Biochemist: What are the two sequences?

Structural biologist: The target is a Bacteroidota protein containing an EF-Tu/EF1A elongation factor C-terminal domain: MEKLFKIKAEIKVDEKSVRTWPIKNGYRPGFNFINESQTSGSIKLLEKDSLKPGDLGRVEISFVSDALLGKIDFGTEFKFYEGRNEIGKGKVLQILGWLEHCNL

The starting antibody Fv, with each chain numbered sequentially, is: VH: QVQLQQSGAELVRPGTSVKISCKASGYTIKIDGIGWVKQRPGHGLEWIGDIYLESGDANYNEKFKGKATLTADTSSSTAYMQLSSLTSEDSAVYFCATEDEGHEYWGQGTTLTVSS VL: DIQMTQSSSSFSVSLGDRTTITCKASEDIKNSLAWFQQKPGNAPRLLISGADILSTGVPSRFSGSGSGKDYTLSITSLQTEDVATYYCQQLYSEHLTFGGGTKLEIK

The predicted pose of the binder on its target:
């Protein structure tokens, strides 16, 4: 049994992002919510099959750590990165919680 | 410069399985995904699927579900494609490819020959 | 899946001429289209991304255009080194489909 910290968010891929391949389920960028440190998280697309530069999409984000629990809330803004390259930005829509996740 | 090194040519019998590797090196930013492409003589290029090295999540062309299984070893920056229940129709050149900072990189290709 | 159709499987053209290769998508792909060149025994080489963005190191005689469902690769002043097969690819959906290819030959 593993626990994951899960949120719902809306993200936008920067129009001038260096990416050319679409973002798909399982994309795992670094997220910056509160400070300059990045926290890795996995994206699941909720509405679209993929996101391209300039696209807006609703996602679920899963973190393997509870470091953000109690530190972010509805409306918290963030950016996400591949290394030092900003790929996009987003806003928290819902805190789902620190949840047990059954490995299948 | 990113380089993709593929494993060597394979000659195998029908009904067996084969595993082709694709090792990424020389990148300056983490590799987001490795895509796989099939090319049969006279049939052009077919996208098989892709895999995120960090998460191990794979996305498949429906045509290749059940035929291809994509896996990754994050520590060695290596992607793998296993092809199962091989037939003569699986004889092809298989390429891996990736994108890094807007540039696209391709492996040299791996020739698979399925022969009785 | 989004189908990509290249209507001509081959062309014969004269050196120095202008030629065009067309690609039609089964639905609007919002310029999320790439063009590749492939010579026998080699991996494909990216020529154009985003329908009209020339890749680094590709000669300026190559250009891309189009929108919606209809896209074109143009080669001006054809050279002997341009003899190859050309593929389009859509990157709009997660299923990154290719066109069937167009083989370019010299008369």
């Amino acid at each position: 049994m593993e626990k994951l910290f899960k949120i719902k968010a809306e993200i936008k891929v920067d129009e001038k992002s260096v990416r050319t391949w679409p973002i798909k389920n399982g994309y795992r960028p670094g997220f910056n919510f509160i400070n300059e440190s990045q926290t890795s998280g996995s994206i699941k697309l909720l509405e679209k099959d993929s996101l391209k530069p300039g696209d807006l999409g609703r996602v679920e984000i899963s973190f393997v750590s509870d470091a953000l629990l109690g530190k972010i809330d509805f409306g918290t803004e963030f950016k996400f990165y591949e290394g030092r390259n900003e790929i996009g930005k987003g806003k928290v829509l819902q805190i789902l919680g620190w949840l047990e996740h059954c490995n299948l | 410069q990113v380089q993709l090194q593929q494993s060597g040519a394979e000659l195998v019998r029908p009904g067996t399985s084969v595993k082709i590797s694709c090792k990424a090196s020389g990148y300056t930013i983490k590799i987001d995904g490795i895509g796989w492409v099939k090319q049969r003589p006279g049939h052009g290029l077919e996208w098989i699927g892709d895999i995120y090295l960090e998460s191990g999540d794979a996305n498949y062309n429906e045509k290749f579900k059940g035929k291809a299984t994509l896996t990754a070893d994050t520590s060695s920056s290596t992607a793998y494609m296993q092809l199962s229940s091989l037939t003569s129709e699986d004889s092809a050149v298989y390429f891996c490819a990736t994108e890094d900072e807007g540039h696209e990189y391709w492996g040299q290709g791996t020739t698979l020959t399925v022969s009785s | 899946d989004i189908q990509m159709t290249q209507s001509s499987s081959s062309f014969s053209v004269s050196l120095g001429d202008r030629t065009t290769i067309t690609c039609k998508a089964s639905e609007d792909i919002k310029n999320s289209l790439a063009w590749f060149q492939q010579k026998p025994g080699n991996a494909p080489r990216l020529l154009i991304s985003g329908a009209d963005i020339l890749s680094t190191g590709v000669p300026s005689r190559f250009s891309g255009s189009g929108s919606g469902k209809d896209y074109t690769l143009s080669i001006t002043s054809l050279q002997t080194e341009d003899v190859a097969t050309y593929y389009c690819q859509q990157l709009y959906s997660e299923h990154l489909t290719f066109g069937g290819g167009t083989k370019l030959e010299i008369k």

Biochemist: And the site?

Structural biologist: It is mostly the target loop from Val18 to Pro29, with neighbours including Asp49, Lys52, Pro53, Glu82 and Asn85. Heavy CDR2 meets Lys24 through Tyr27, while heavy CDR3 and light CDR3 gather around Trp21. Every structure and outcome here reflects how a predictive model sees the interface, and none is a laboratory measurement.

Biochemist: What happens with heavy Glu54Asn, in CDR2, plus light Ile53Arg, in that chain's CDR2?

Structural biologist: The modelled interface improves, and this variant becomes the working design. Heavy Glu54 only grazes target Arg28, whereas Asn rests against it and hydrogen-bonds to its backbone, a job that suits a short amide. Light Arg53 brushes target Thr20, where Ile has no lasting contact. Since the swaps come together, neither can take the credit.

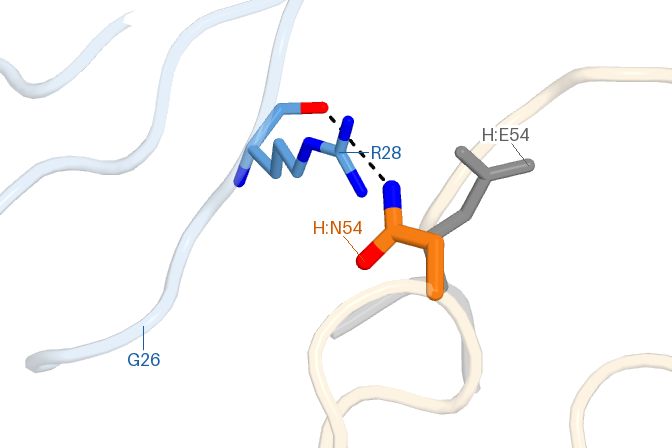
Heavy Glu54Asn near target Gly26 and Arg28, with the old side chain gray, the new one orange and target residues blue. Dashes in these pictures mark polar contacts in a single prediction; the description keeps to bonds found in a majority of the models.

Biochemist: How about heavy Ile31Leu in CDR1 with heavy Glu99Leu in CDR3?

Structural biologist: That is expected to hurt badly, and both are dropped. Ile31 lies against target Tyr27 and Glu82, while Glu99 touches Arg19 and hydrogen-bonds to Thr20 and the Trp21 backbone. The variant has no reliable placement on the target. Leucine cannot make those side-chain hydrogen bonds, a plausible cause, but either swap could be responsible.

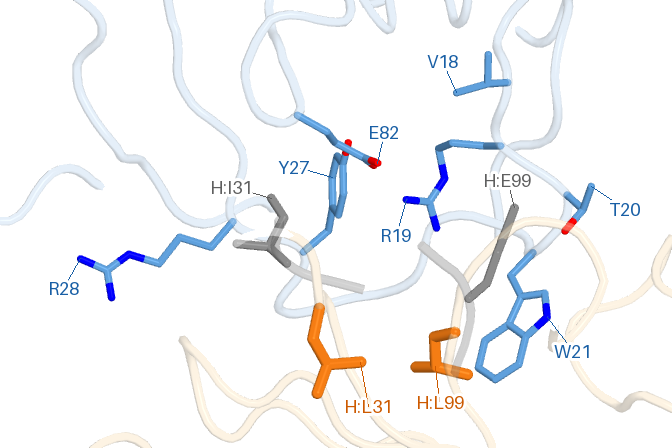
Heavy Glu99Leu and Ile31Leu laid onto the earlier design's pose, with target residues including Arg19, Thr20, Trp21, Tyr27 and Glu82.

Biochemist: And light Arg53Leu together with light Leu91Phe, in CDR3?

Structural biologist: The pair comes out far behind in the prediction and is set aside. Before the swaps, Arg53 skims target Thr20 and Leu91 sits against Trp21; afterwards the model cannot settle on a bound arrangement. A phenyl ring may crowd the tryptophan, though I cannot separate that from losing the arginine.

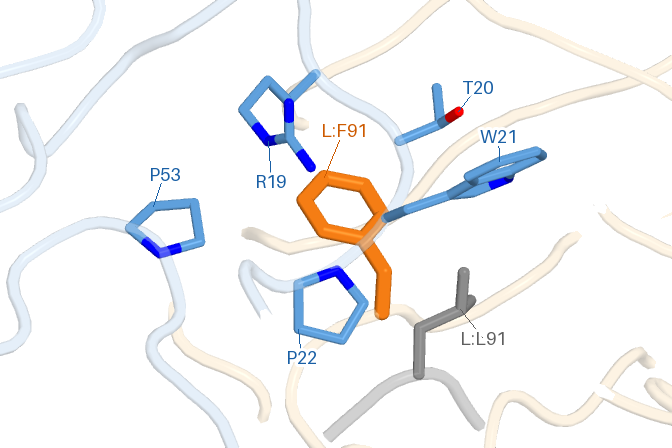
Light Leu91Phe with target Arg19, Thr20, Trp21, Pro22 and Pro53.

Biochemist: What does light Ser32Phe do in CDR1?

Structural biologist: It is predicted to bind more tightly and joins the working design. Serine hardly reaches target Lys52, but phenylalanine covers both Lys52 and Pro53. The lysine's hydrocarbon stem and the proline ring probably give it a good nonpolar surface.

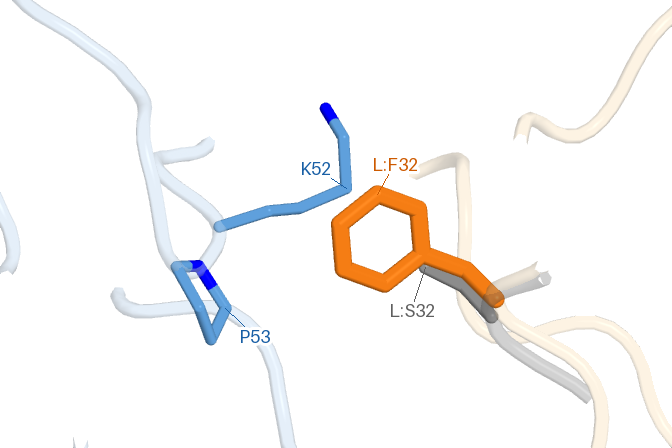
Light Ser32Phe beside target Lys52 and Pro53.

Biochemist: Does heavy Asp100Leu, in CDR3, change things?

Structural biologist: The prediction stays about level, so Asp remains. Neither side chain holds a contact with the target. Elsewhere, heavy Glu101 gains a hydrogen bond to target Asn85, while heavy Asp32 loses its salt bridge to Arg19 and heavy Asn54 its bond to the Arg28 backbone.

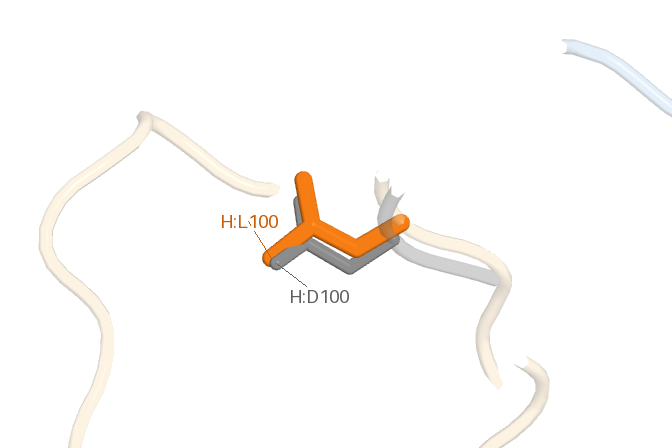
Heavy Asp100Leu, with no target residue near enough to draw.

Biochemist: What about heavy Asp57Tyr, in CDR2?

Structural biologist: This swap is expected to enhance affinity, and it is kept. Asp touches target Gly26, while Tyr spreads over Asn25 as well. Glycine leaves the backbone exposed, which likely suits a flat ring. The gain comes even though heavy Glu99 lets go of target Thr20.

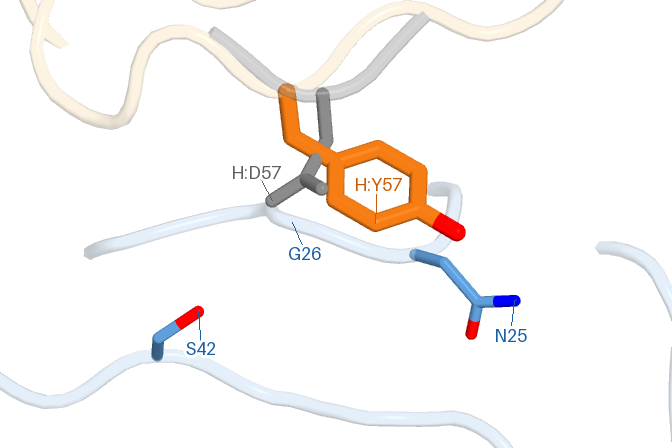
Heavy Asp57Tyr with target Asn25, Gly26 and Ser42.

Biochemist: And heavy Ser55Asp, in the same loop?

Structural biologist: The modelled interface deteriorates sharply, so Ser stays. Its hydrogen bond to the target Gly26 backbone gives way to one between Asp and Ser42. Heavy Asn54 and Asn59 also lose their bonds to the backbone of Arg28 and Asn25, respectively. Heavy Glu99 regains Thr20, but that apparently cannot offset a disturbed CDR2.

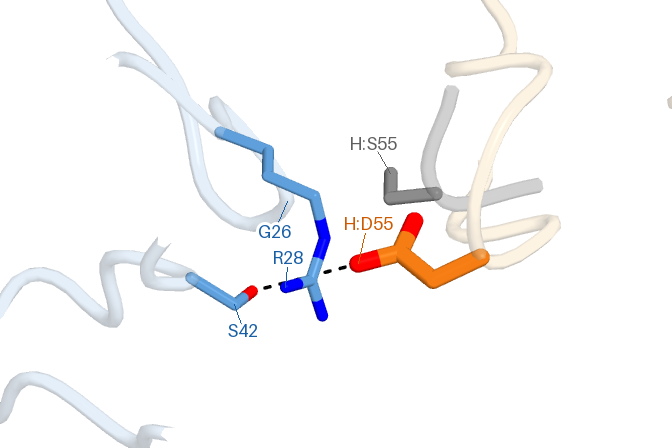
Heavy Ser55Asp among target Gly26, Arg28 and Ser42.

Biochemist: Suppose heavy Ser55Asp comes with heavy His103Asn, in CDR3?

Structural biologist: That is predicted to bind much more weakly, and neither is kept. Position 103 has no stable target contact with either residue. Asp55 touches target Gly26, bonds to Ser42 and even forms a salt bridge with Arg28, yet the same backbone hydrogen bonds disappear. Given its effect alone, Asp55 is the likely cause.

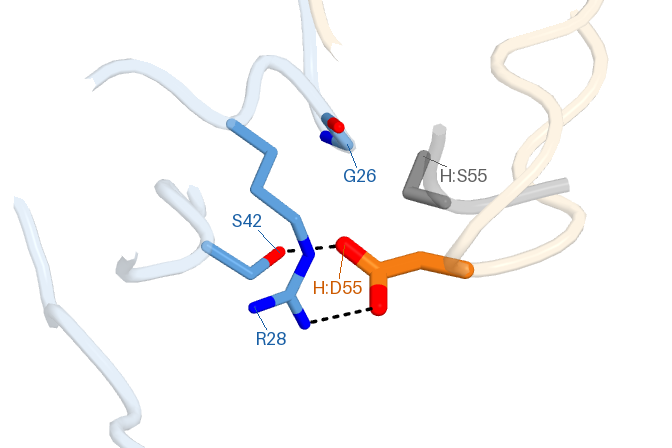
Heavy Ser55Asp with target Gly26, Arg28 and Ser42.

Biochemist: How does heavy Glu101Ser fare in CDR3?

Structural biologist: It makes little predicted difference and is not adopted. Glu is only loosely near target Val18 and Asn85, while Ser hydrogen-bonds to Asn85. Heavy Glu99 also picks up Thr20, and heavy Glu104 settles against Trp21. The added contacts do not explain the flat result.

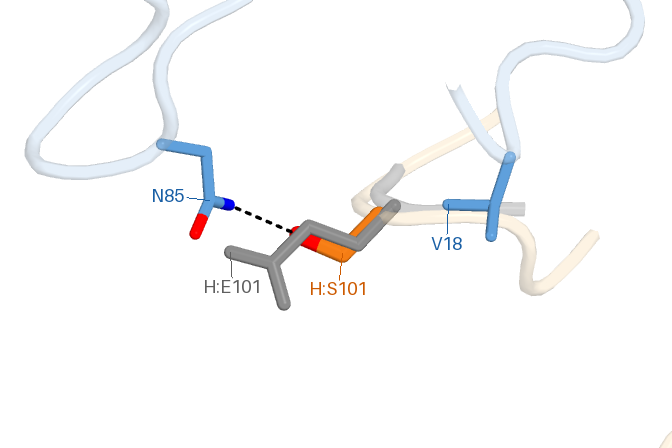
Heavy Glu101Ser near target Val18 and Asn85.

Biochemist: What about light Leu91Asp?

Structural biologist: It is expected to reduce affinity greatly, so Leu is retained. Asp gives up the packing on target Trp21 and merely grazes Thr20, Pro22 and Lys52, while light Leu96 comes away from Pro22. A carboxylate is probably a poor substitute for hydrocarbon in this nonpolar patch.

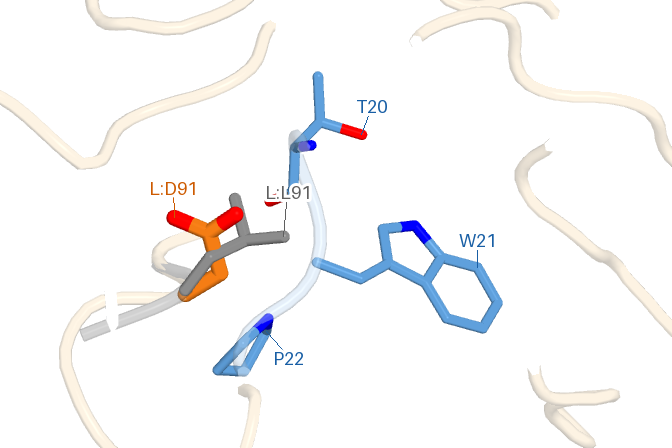
Light Leu91Asp with target Thr20, Trp21 and Pro22.

Biochemist: And heavy Asn59Asp, in CDR2?

Structural biologist: It comes out behind in the prediction, and Asn stays. Both lie against target Lys24, but Asp trades the hydrogen bond to the Asn25 backbone for a salt bridge with that lysine. Heavy Asp50 also loses its packing on Lys24. The amide's backbone bond seems worth more than extra charge here.

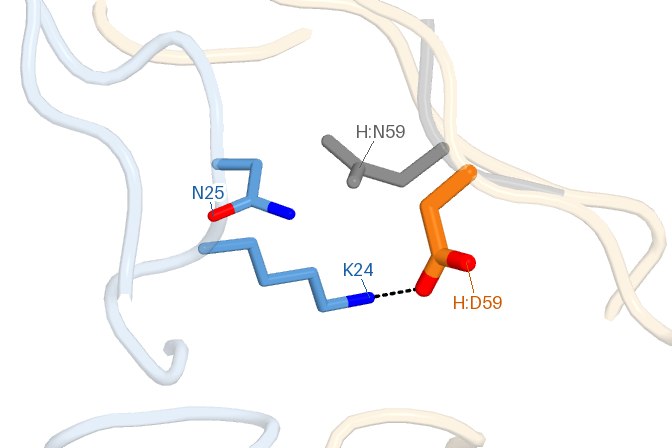
Heavy Asn59Asp beside target Lys24 and Asn25.

Biochemist: What does heavy Asp32Asn do in CDR1?

Structural biologist: It is expected to help, and the working design takes it up. Asp forms a salt bridge with target Arg19 but also sits near the negative Glu82. Neutral Asn touches both only lightly. Relieving the repulsion may outweigh losing the salt bridge.

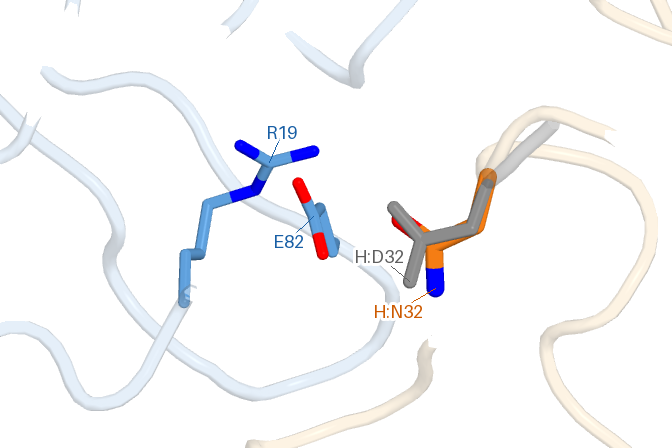
Heavy Asp32Asn with target Arg19 and Glu82.

Biochemist: With that in place, how does heavy Ser55Asp behave?

Structural biologist: It falls far behind in the prediction and is discarded. Ser bonds to the target Gly26 backbone and leans on Arg28; Asp bonds to Ser42 instead. Heavy Ile31 gains contact with Arg28, but heavy Tyr52 and Asn54 lose their backbone bonds to Lys24 and Arg28, suggesting a shifted grip.

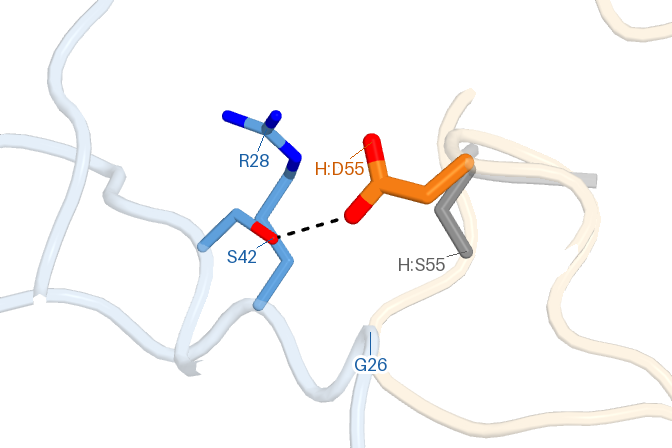
Heavy Ser55Asp, with the old binder laid onto the new pose, near target Gly26, Arg28 and Ser42.

Biochemist: And heavy Ser55Asp combined with heavy Glu101Ser?

Structural biologist: Predicted binding is much weaker, so both are left out. Glu101 already bonds to target Asn85; Ser keeps that bond and adds bonding to Glu82, as does heavy Asn32. But Asp55 again turns from Gly26 to Ser42, with the same losses at heavy Tyr52 and Asn54, much as it does alone.

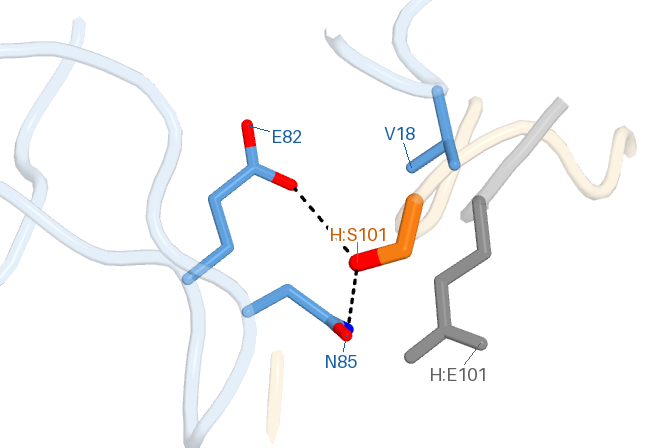
Heavy Glu101Ser with target Val18, Glu82 and Asn85.

Biochemist: What about heavy Glu101Ser by itself on this working design?

Structural biologist: The modelled interface is about as good as before, and Glu stays. Ser preserves the hydrogen bond to target Asn85 without the packing, and heavy Ile31 gains contact with Pro29. Either polar side chain appears adequate.

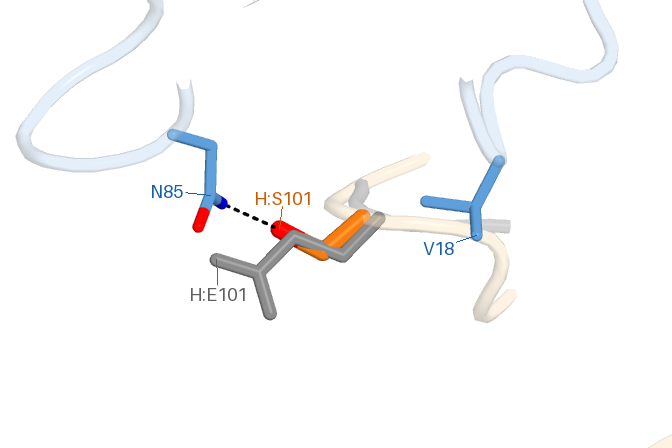
Heavy Glu101Ser next to target Val18 and Asn85.

Biochemist: How about heavy Ile34Glu, in CDR1?

Structural biologist: No real change is predicted, so it is not carried forward. Both residues only skim target Trp21, perhaps too lightly for their chemistry to matter.

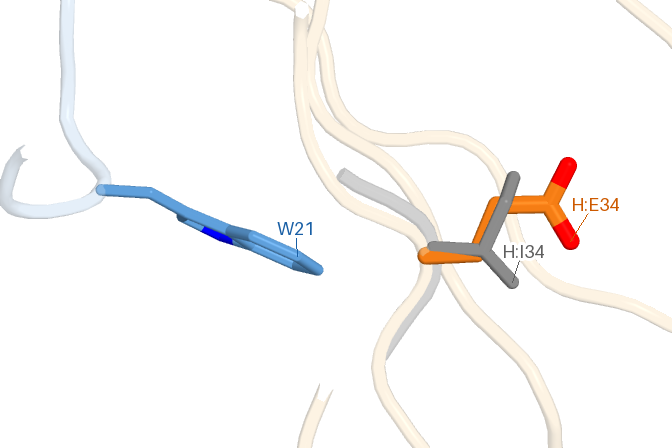
Heavy Ile34Glu near target Trp21.

Biochemist: And light Ser93Leu, in CDR3?

Structural biologist: That is expected to hurt, and Ser is kept. Ser brushes target Pro22 and Ser50, and Leu just Ser50. The bulkier side chain finds no new packing, but such faint contacts do not really explain the decline.

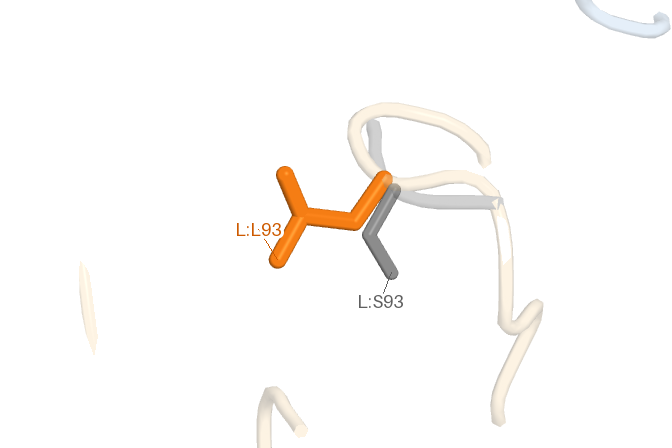
Light Ser93Leu, with no target residue within drawing range.

Biochemist: What happens with heavy Ser55Leu?

Structural biologist: The modelled interface deteriorates greatly, and the working design stands. Leu gives up target Gly26 and Arg28 and scarcely reaches Ser42. Heavy Tyr52, Asn54 and Asn59 lose their bonds to the target backbone, despite new contacts from heavy Ile31 and Asn32. Since neutral Leu fares as poorly as Asp, I infer that the position depends on serine's small size and hydroxyl.

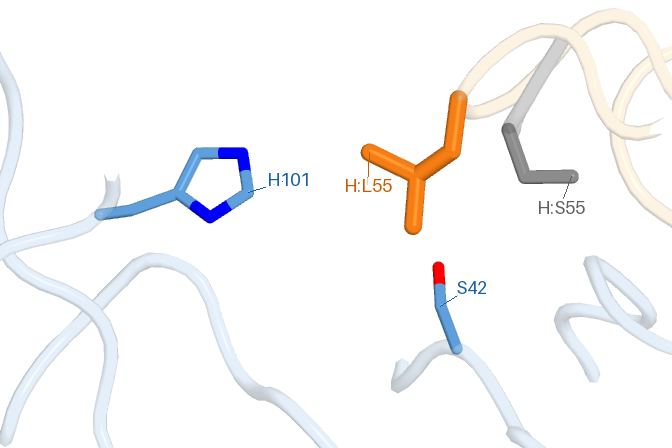
Heavy Ser55Leu, with the old binder laid onto the new pose, near target Ser42 and target His101.

Biochemist: Which design is best overall?

Structural biologist: The one carrying heavy Asp32Asn, Glu54Asn and Asp57Tyr with light Ser32Phe and Ile53Arg. It comes out far ahead of the start in the prediction, with a confidently modelled interface.

Its sequence is: VH: QVQLQQSGAELVRPGTSVKISCKASGYTIKINGIGWVKQRPGHGLEWIGDIYLNSGYANYNEKFKGKATLTADTSSSTAYMQLSSLTSEDSAVYFCATEDEGHEYWGQGTTLTVSS VL: DIQMTQSSSSFSVSLGDRTTITCKASEDIKNFLAWFQQKPGNAPRLLISGADRLSTGVPSRFSGSGSGKDYTLSITSLQTEDVATYYCQQLYSEHLTFGGGTKLEIK

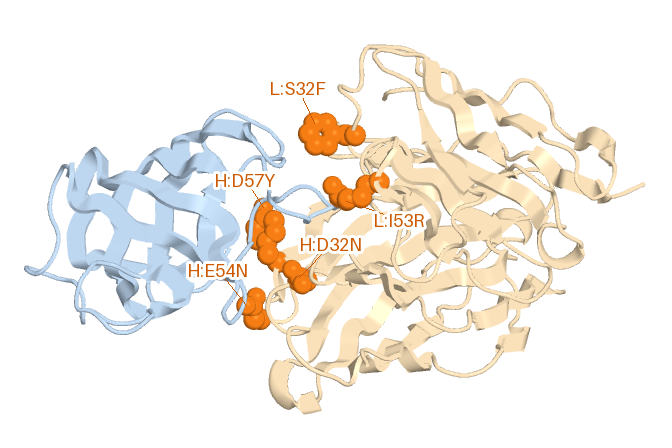
The whole final complex, with the target pale blue, the binder pale orange and side chains that differ from the start as orange spheres.

Biochemist: So what does this target want from a binder?

Structural biologist: The predictions favor a heavy CDR2 that hydrogen-bonds along the target backbone: Tyr52 to Lys24, Asn59 to Asn25, Ser55 to Gly26 and Asn54 to Arg28. Heavy Asp50 supplies a countercharge for target Lys24. Aromatic rings do well at heavy 57, over target Asn25 and Gly26, and at light 32, over Lys52 and Pro53. Around target Trp21 and Pro22, the best design has nonpolar light Leu91 and Leu96, with heavy Glu99 packing on the tryptophan and heavy Glu104 hydrogen-bonding to it. Near target Glu82, a neutral amide is preferred at heavy 32.

The predictions argue against Asp or Leu at heavy 55, Asp at heavy 59 or light 91, and Leu at light 93. Heavy Ile31Leu with Glu99Leu and light Arg53Leu with Leu91Phe are disfavored as pairs, while the swaps tried at heavy 34, 100 and 101 matter little. Above all, they favor preserving the hydrogen bonds to the target's backbone, even when a salt bridge is on offer in exchange.